Target, the citrate lyase acyl carrier protein of Nitrobacter: MSSWTLGARKPLQGDGLEIDITIDGGDPLTLDTLEAETLEAGLGKALAGIDNASGRISCVNAATQIIVAVDKVTVASLRYEKAERLRGHLKELLAGKGTEFSDSGAVEDQPHTSVP

Starting design, an 84-residue minibinder: SRPTLLEGIEDPHRAFVREYREAVAAGASKAELRRFLRGPKIFRRFLRNYVKYDGLSPEDARKTRRLIRILDEVIADLERRLRA

Backbone model:
Amino acid sequence: MSSWTLGARKPLQGDGLEIDITIDGGDPLTLDTLEAETLEAGLGKALAGIDNASGRISCVNAATQIIVAVDKVTVASLRYEKAERLRGHLKELLAGKGTEFSDSGAVEDQPHTSVP
Amino acid sequence: SRPTLLEGIEDPHRAFVREYREAVAAGASKAELRRFLRGPKIFRRFLRNYVKYDGLSPEDARKTRRLIRILDEVIADLERRLRA
């Protein structure tokens, strides 16, 4: 796992914010504001060596990487440095400081559409 | 679709073990080897709790216990090298 993007949007109904996370160009994972706050806090705890699960979200320190799972499905496996950047940008989105961030290596930044 | 949590654990576990073995084979100093110590202990603690509290199928429990045994071996080898 080497890349991710974040986007924030207002839903058509309601006042909250929805956070879309795309990992390696896969299907977007959508979190509401509370879930995004849970993920931000969970990444911080896991980086400090405290594995955690709250609601749909689990963050696990796997020696050299942080595993993020949602509904017990692994959605990301991030080296510590990338996990720190994801956490930082989540904080920025939650504070209203921007609407889109990405962290990719040398890979393409467009999502895959389908397997031919 | 995306892998389950257990399936997602196997790749980082394999990567850690490979990285440790490569460091040993390359003649890593004690200072370099000390970097490997805390991570696997944290990971092993997770796996021990995971197998105990998640109600895994017998097959998944056996897989998880094998992952724990491998980390036990790495930690023991690492600690032995740090004492030498």
């Amino acid at each position: 796992m080497s890349s991710w993007t974040l986007g924030a949007r207002k839903p058509l109904q309601g006042d909250g914010l929805e956070i879309d996370i795309t990992i390696d160009g896969g299907d977007p994972l959508t979190l509401d504001t509370l879930e995004a706050e849970t993920l931000e806090a969970g990444l911080g705890k896991a980086l400090a060596g405290i594995d955690n699960a709250s609601g749909r979200i689990s963050c696990v320190n796997a020696a050299t990487q942080i595993i993020v799972a949602v509904d017990k499905v692994t959605v990301a496996s991030l080296r510590y440095e990338k996990a720190e950047r994801l956490r930082g940008h989540l904080k920025e989105l939650l504070a209203g400081k921007g609407t889109e961030f990405s962290d990719s290596g040398a890979v393409e930044d467009q999502p895959h559409t389908s397997v031919p | 679709s995306r892998p389950t949590l257990l399936e997602g654990i196997e790749d980082p576990h394999r990567a850690f073990v490979r990285e440790y073995r490569e460091a040993v084979a390359a003649g890593a100093s004690k200072a370099e080897l000390r970097r490997f110590l805390r991570g696997p202990k944290i990971f092993r603690r997770f796996l021990r709790n995971y197998v105990k509290y998640d109600g895994l199928s017998p097959e998944d429990a056996r897989k998880t216990r094998r992952l724990i045994r491998i980390l036990d071996e790495v930690i023991a080898d690492l600690e032995r090298r740090l004492r030498a």

The binder's N-terminal segment hydrogen-bonds to the backbone of target K72 and T74. Helix 1 lies against target A63, Q65 and I67 and forms a salt bridge with R79, while helix 2 covers target G49, D51 and V60 to A62. All structures and outcomes here are predictions, with no binding measurements behind them. Edits always refer to binder residues.

The first variant, E19->Y + G39->Q, sends computed binding sharply down and has no reliable pose. Tyrosine cannot keep E19's salt bridge to target R79, and glutamine adds bulk where G39 grazed target A63. Either could be responsible.

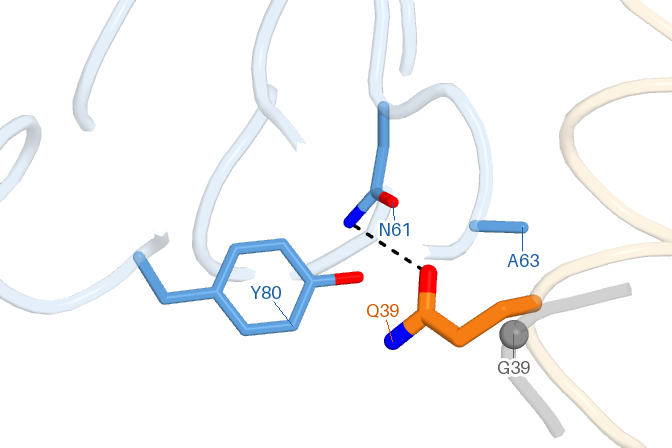
G39->Q near target N61, A63 and Y80, with the old side chain gray, the new one orange and target residues blue. Throughout, dashed lines are the polar contacts of just the one model drawn; the description keeps to bonds found in a majority of the models.

With R2->F + E19->S + P40->V, the modelled interface deteriorates severely. No dependable pose emerges, but the edits remove the arginine that hydrogen-bonds to the backbone of target D27 and V75 and, again, the charge facing target R79. P40 only brushed target A63.

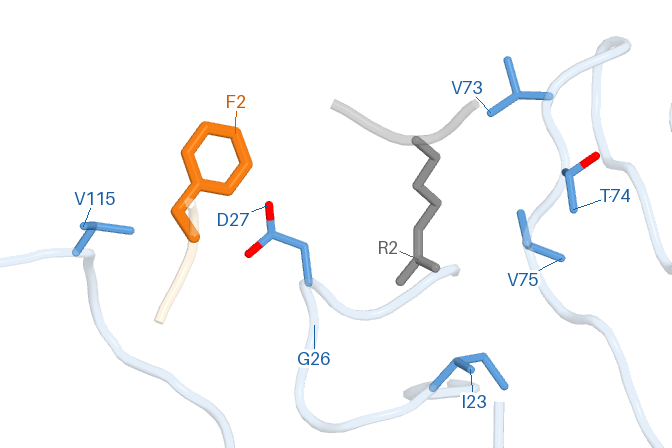
R2->F, overlaid on the earlier pose, near target D27, V73 and V75.

Computed binding also falls steeply for P40->F + I42->V, leaving the binder's placement uncertain. Valine may reach target G49 and N61 less well than isoleucine, or phenylalanine may crowd target A63.

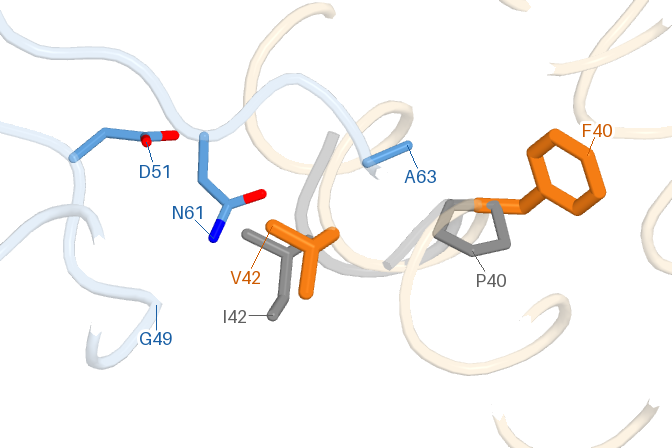
P40->F and I42->V, overlaid on the earlier pose, near target G49, N61 and A63.

L5->A + I9->L + E19->S makes the modelled interface much worse, with no trustworthy pose. The edits shrink the residue whose backbone pairs with target K72, reshape the one resting on target I67 and remove the partner of target R79. Their effects cannot be separated.

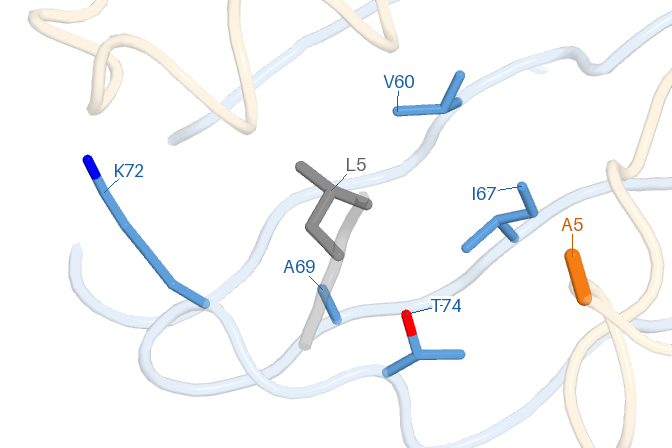
L5->A, overlaid on the earlier pose, near target I67, A69 and K72.

With A15->E + V74->I, computed binding goes up. Where alanine skimmed target Q65, glutamate hydrogen-bonds to it and forms a salt bridge with target R79, although binder R2 loses its bond to target D27. Binder position 74, in helix 3, has no lasting target contact, so E15 is the likelier contributor, though it is not tested alone. Both edits are carried forward.

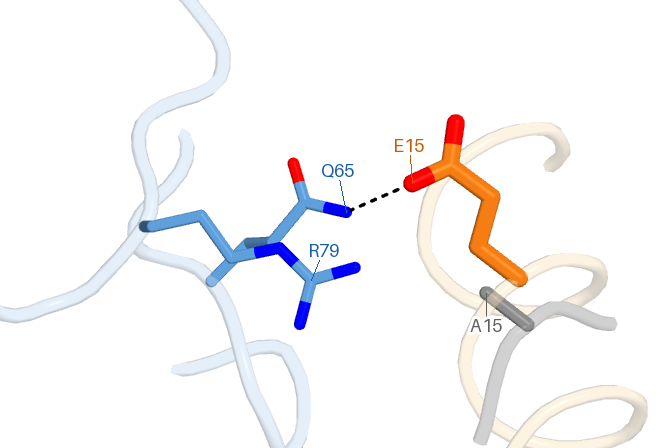
A15->E beside target Q65 and R79.

On this background, L5->D + I9->K + F43->L lowers computed binding drastically and gives no reliable pose. The original side chains lie against target A69, I67 and A62, respectively. Burying charges on this nonpolar surface is probably costly, and losing the aromatic ring may add to the cost.

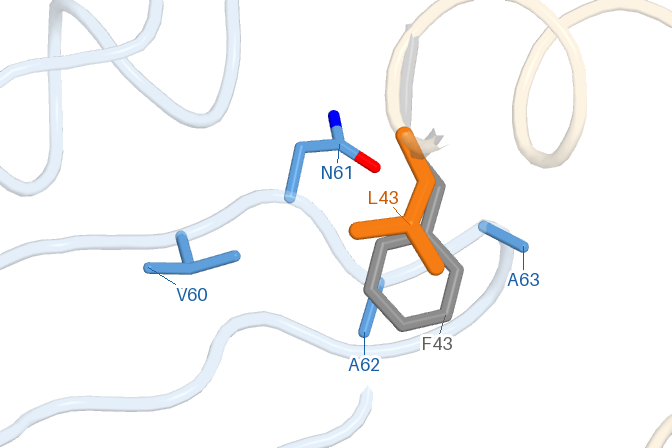
F43->L, overlaid on the earlier pose, near target V60 to A63.

The modelled interface improves with P3->K + F16->Y + G39->R. K3 keeps the backbone bond to target T74, Y16 extends its packing from target A63 to T64, and the long R39 side chain lies against target A63 and Y80. Binder E15 also gains a hydrogen bond to target T64, and binder P12 meets target A62. Fuller coverage of this loop may explain the gain, and the variant becomes the best design so far.

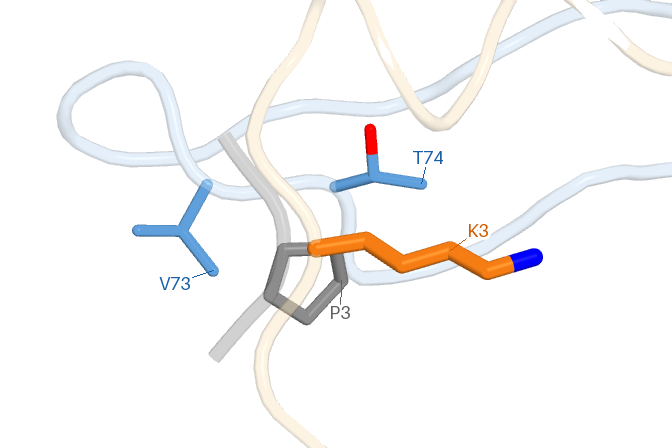
P3->K beside target V73 and T74.

K3->P + E15->A + R39->G restores three starting residues, and computed binding goes down. The backbone bond to target T74 survives, but position 15 loses its polar bonds to target T64, Q65 and R79, and position 39 its packing against target A63 and Y80. A salt bridge from binder R45 to target D51 also disappears.

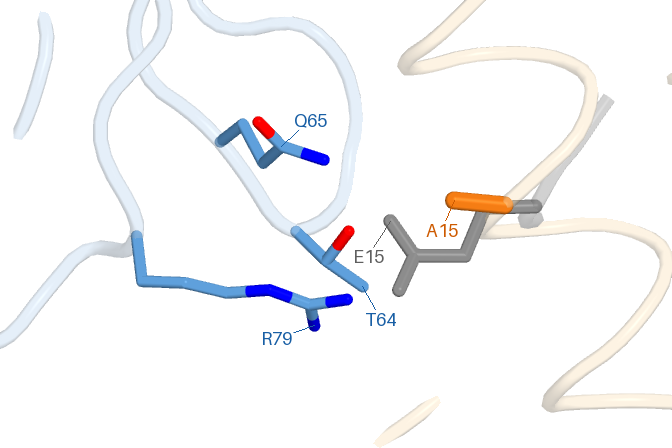
E15->A beside target T64, Q65 and R79.

P12->G + P40->A raises computed binding. The contacts do not explain why: glycine gives up proline's packing against target A62, Q65 and I67, and position 40 has no persistent contact before or after. Target T64 loses its hydrogen bonds to binder positions 12 and 15 while gaining packing from binder E19. This is now the best design so far.

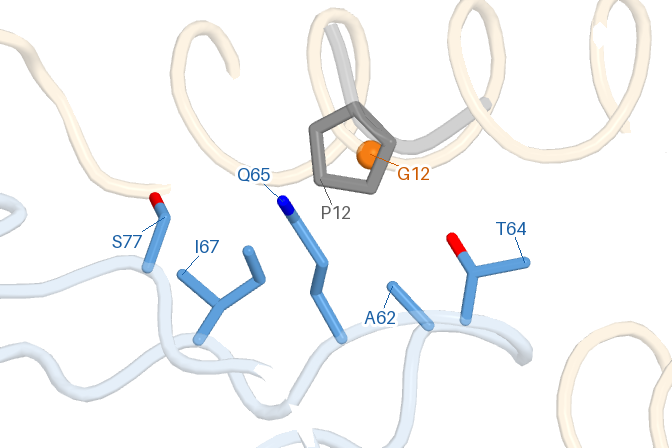
P12->G near target A62, T64, Q65 and I67.

Under E19->W + F46->M, the modelled interface deteriorates. Tryptophan spreads over target T64, R79, Q110 and P111 but cannot form a salt bridge, while methionine keeps target V60 and trades D51 for N61. The added surface apparently does not make up for the lost charge or the lost ring at 46, even with binder E15 pairing with target R79.

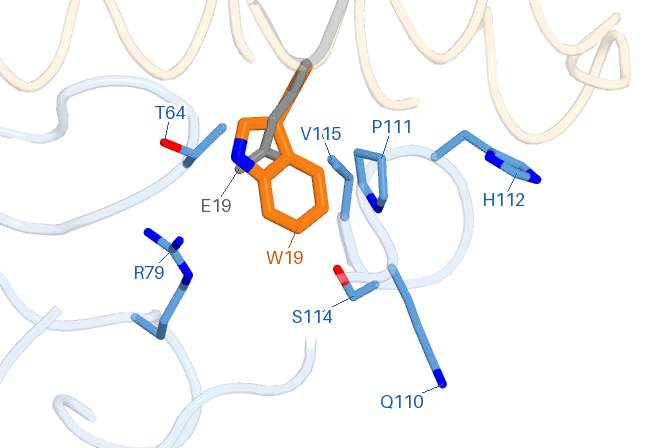
E19->W, with the old binder overlaid on the new pose, near target T64, R79, Q110 and P111.

R2->K + E15->K + R39->Q leaves computed binding essentially unchanged and is not retained. R2 and E15 are by now only marginally in contact, which may explain why even a charge reversal is tolerated. K15 rests against target Q65, and Q39 exchanges packing with target Y80 for a hydrogen bond to the backbone of A63.

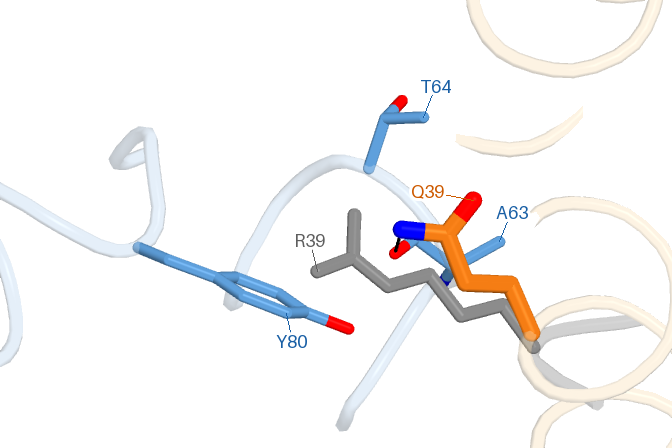
R39->Q beside target A63, T64 and Y80.

Computed binding drops sharply with L5->I + R39->K. Isoleucine keeps the backbone bond to target K72 but no longer packs against that residue, lysine retains arginine's partners, and binder R45 loses its salt bridge to target D51. A beta-branched residue may fit poorly at position 5, but these modest changes do not fully account for so large a drop.

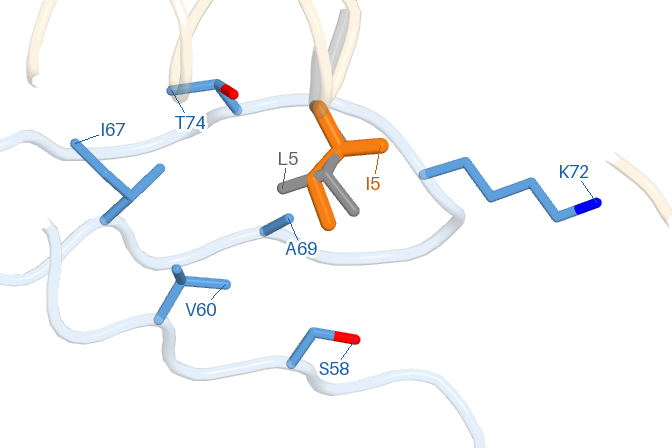
L5->I near target V60, I67, A69 and K72.

For L5->F + E15->Q + F43->I, the modelled interface deteriorates greatly, and no pose can be trusted. A rigid ring may not fit where leucine meets target A69 and K72, and isoleucine may cover target A62 and A63 less well than phenylalanine. E15 had little contact to lose.

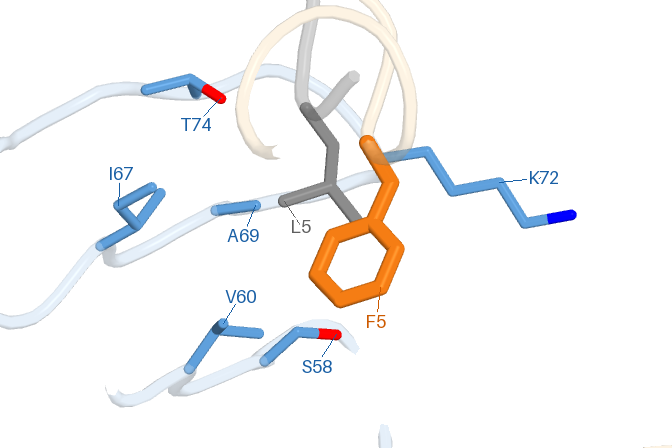
L5->F near target S58, A69 and K72.

K3->N + F43->A takes computed binding far down. Asparagine preserves the backbone bond to target T74 but not lysine's packing there, and alanine reaches target A63 but not A62. The salt bridge from binder R45 to target D51 is lost too. Removing the large ring plausibly loosens helix 2 on the target, though that edit is not isolated.

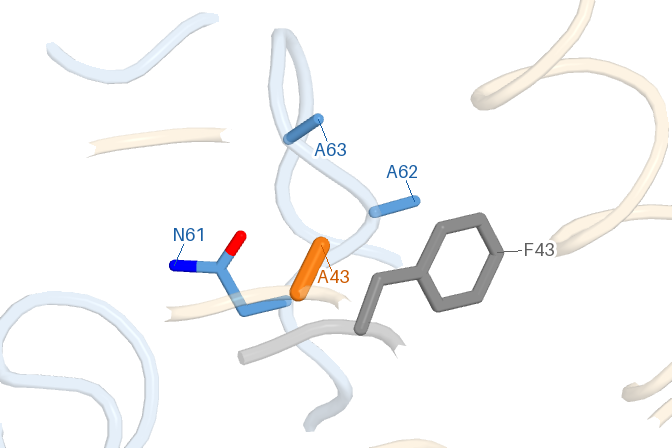
F43->A beside target N61, A62 and A63.

With L5->M + F46->W, computed binding holds about level, and the best design so far stands. Flexible methionine keeps leucine's contacts and also reaches target S58, while tryptophan covers target D51 and V60 as phenylalanine does. Preserved packing probably explains the tolerance.

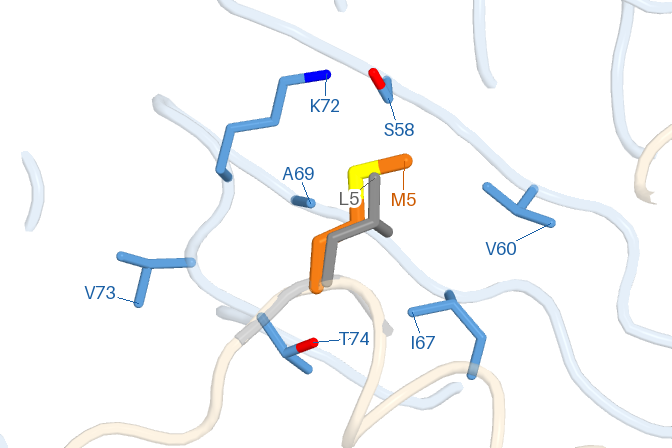
L5->M near target S58, A69 and K72.

R39->G + F43->Y brings computed binding down. Glycine loses target Y80 and only grazes A63, and tyrosine keeps target A62 but not A63. Both edits thin the packing around A63, a likely reason for the decline.

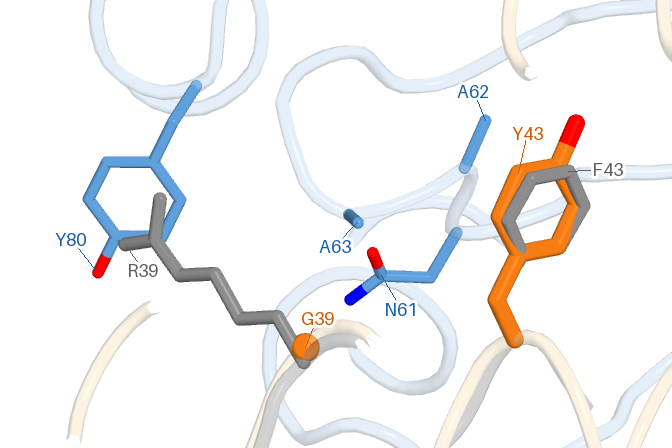
R39->G and F43->Y near target A62, A63 and Y80.

The best design overall carries P3->K + P12->G + A15->E + F16->Y + G39->R + P40->A + V74->I. Its computed binding is far above that of the start, and its interface is modelled with confidence.

Final design: SRKTLLEGIEDGHREYVREYREAVAAGASKAELRRFLRRAKIFRRFLRNYVKYDGLSPEDARKTRRLIRILDEIIADLERRLRA

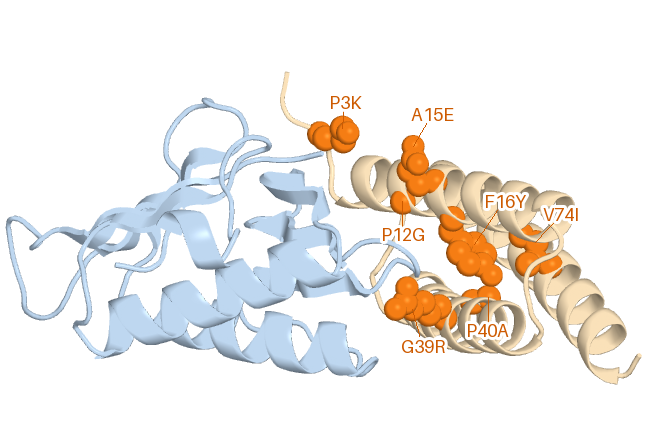
The whole final complex, with the target pale blue, the binder pale orange and side chains that differ from the start as orange spheres.

The predictions favor a binder whose positions 3 to 5 pair through the backbone with target T74 and K72, with leucine or methionine at 5 against target A69. On helix 1, they favor an aromatic residue at 16 over target A63 and T64, and glutamate at 19 opposite target R79. Glutamate at 15 accompanies an early gain but later appears replaceable. On helix 2, the preferred set is arginine or glutamine at 39 against target A63, isoleucine at 42 on target G49 and N61, phenylalanine at 43 on target A62 and A63, and phenylalanine or tryptophan at 46 over target V60. Binder R45 and N49 supply polar partners for target D51.

Computed binding is lower in variants that replace E19 or F43, put glycine or lysine at 39, or place a small, charged, beta-branched or aromatic residue at 5. These are the changes to avoid, although each is inferred from edits made in combination.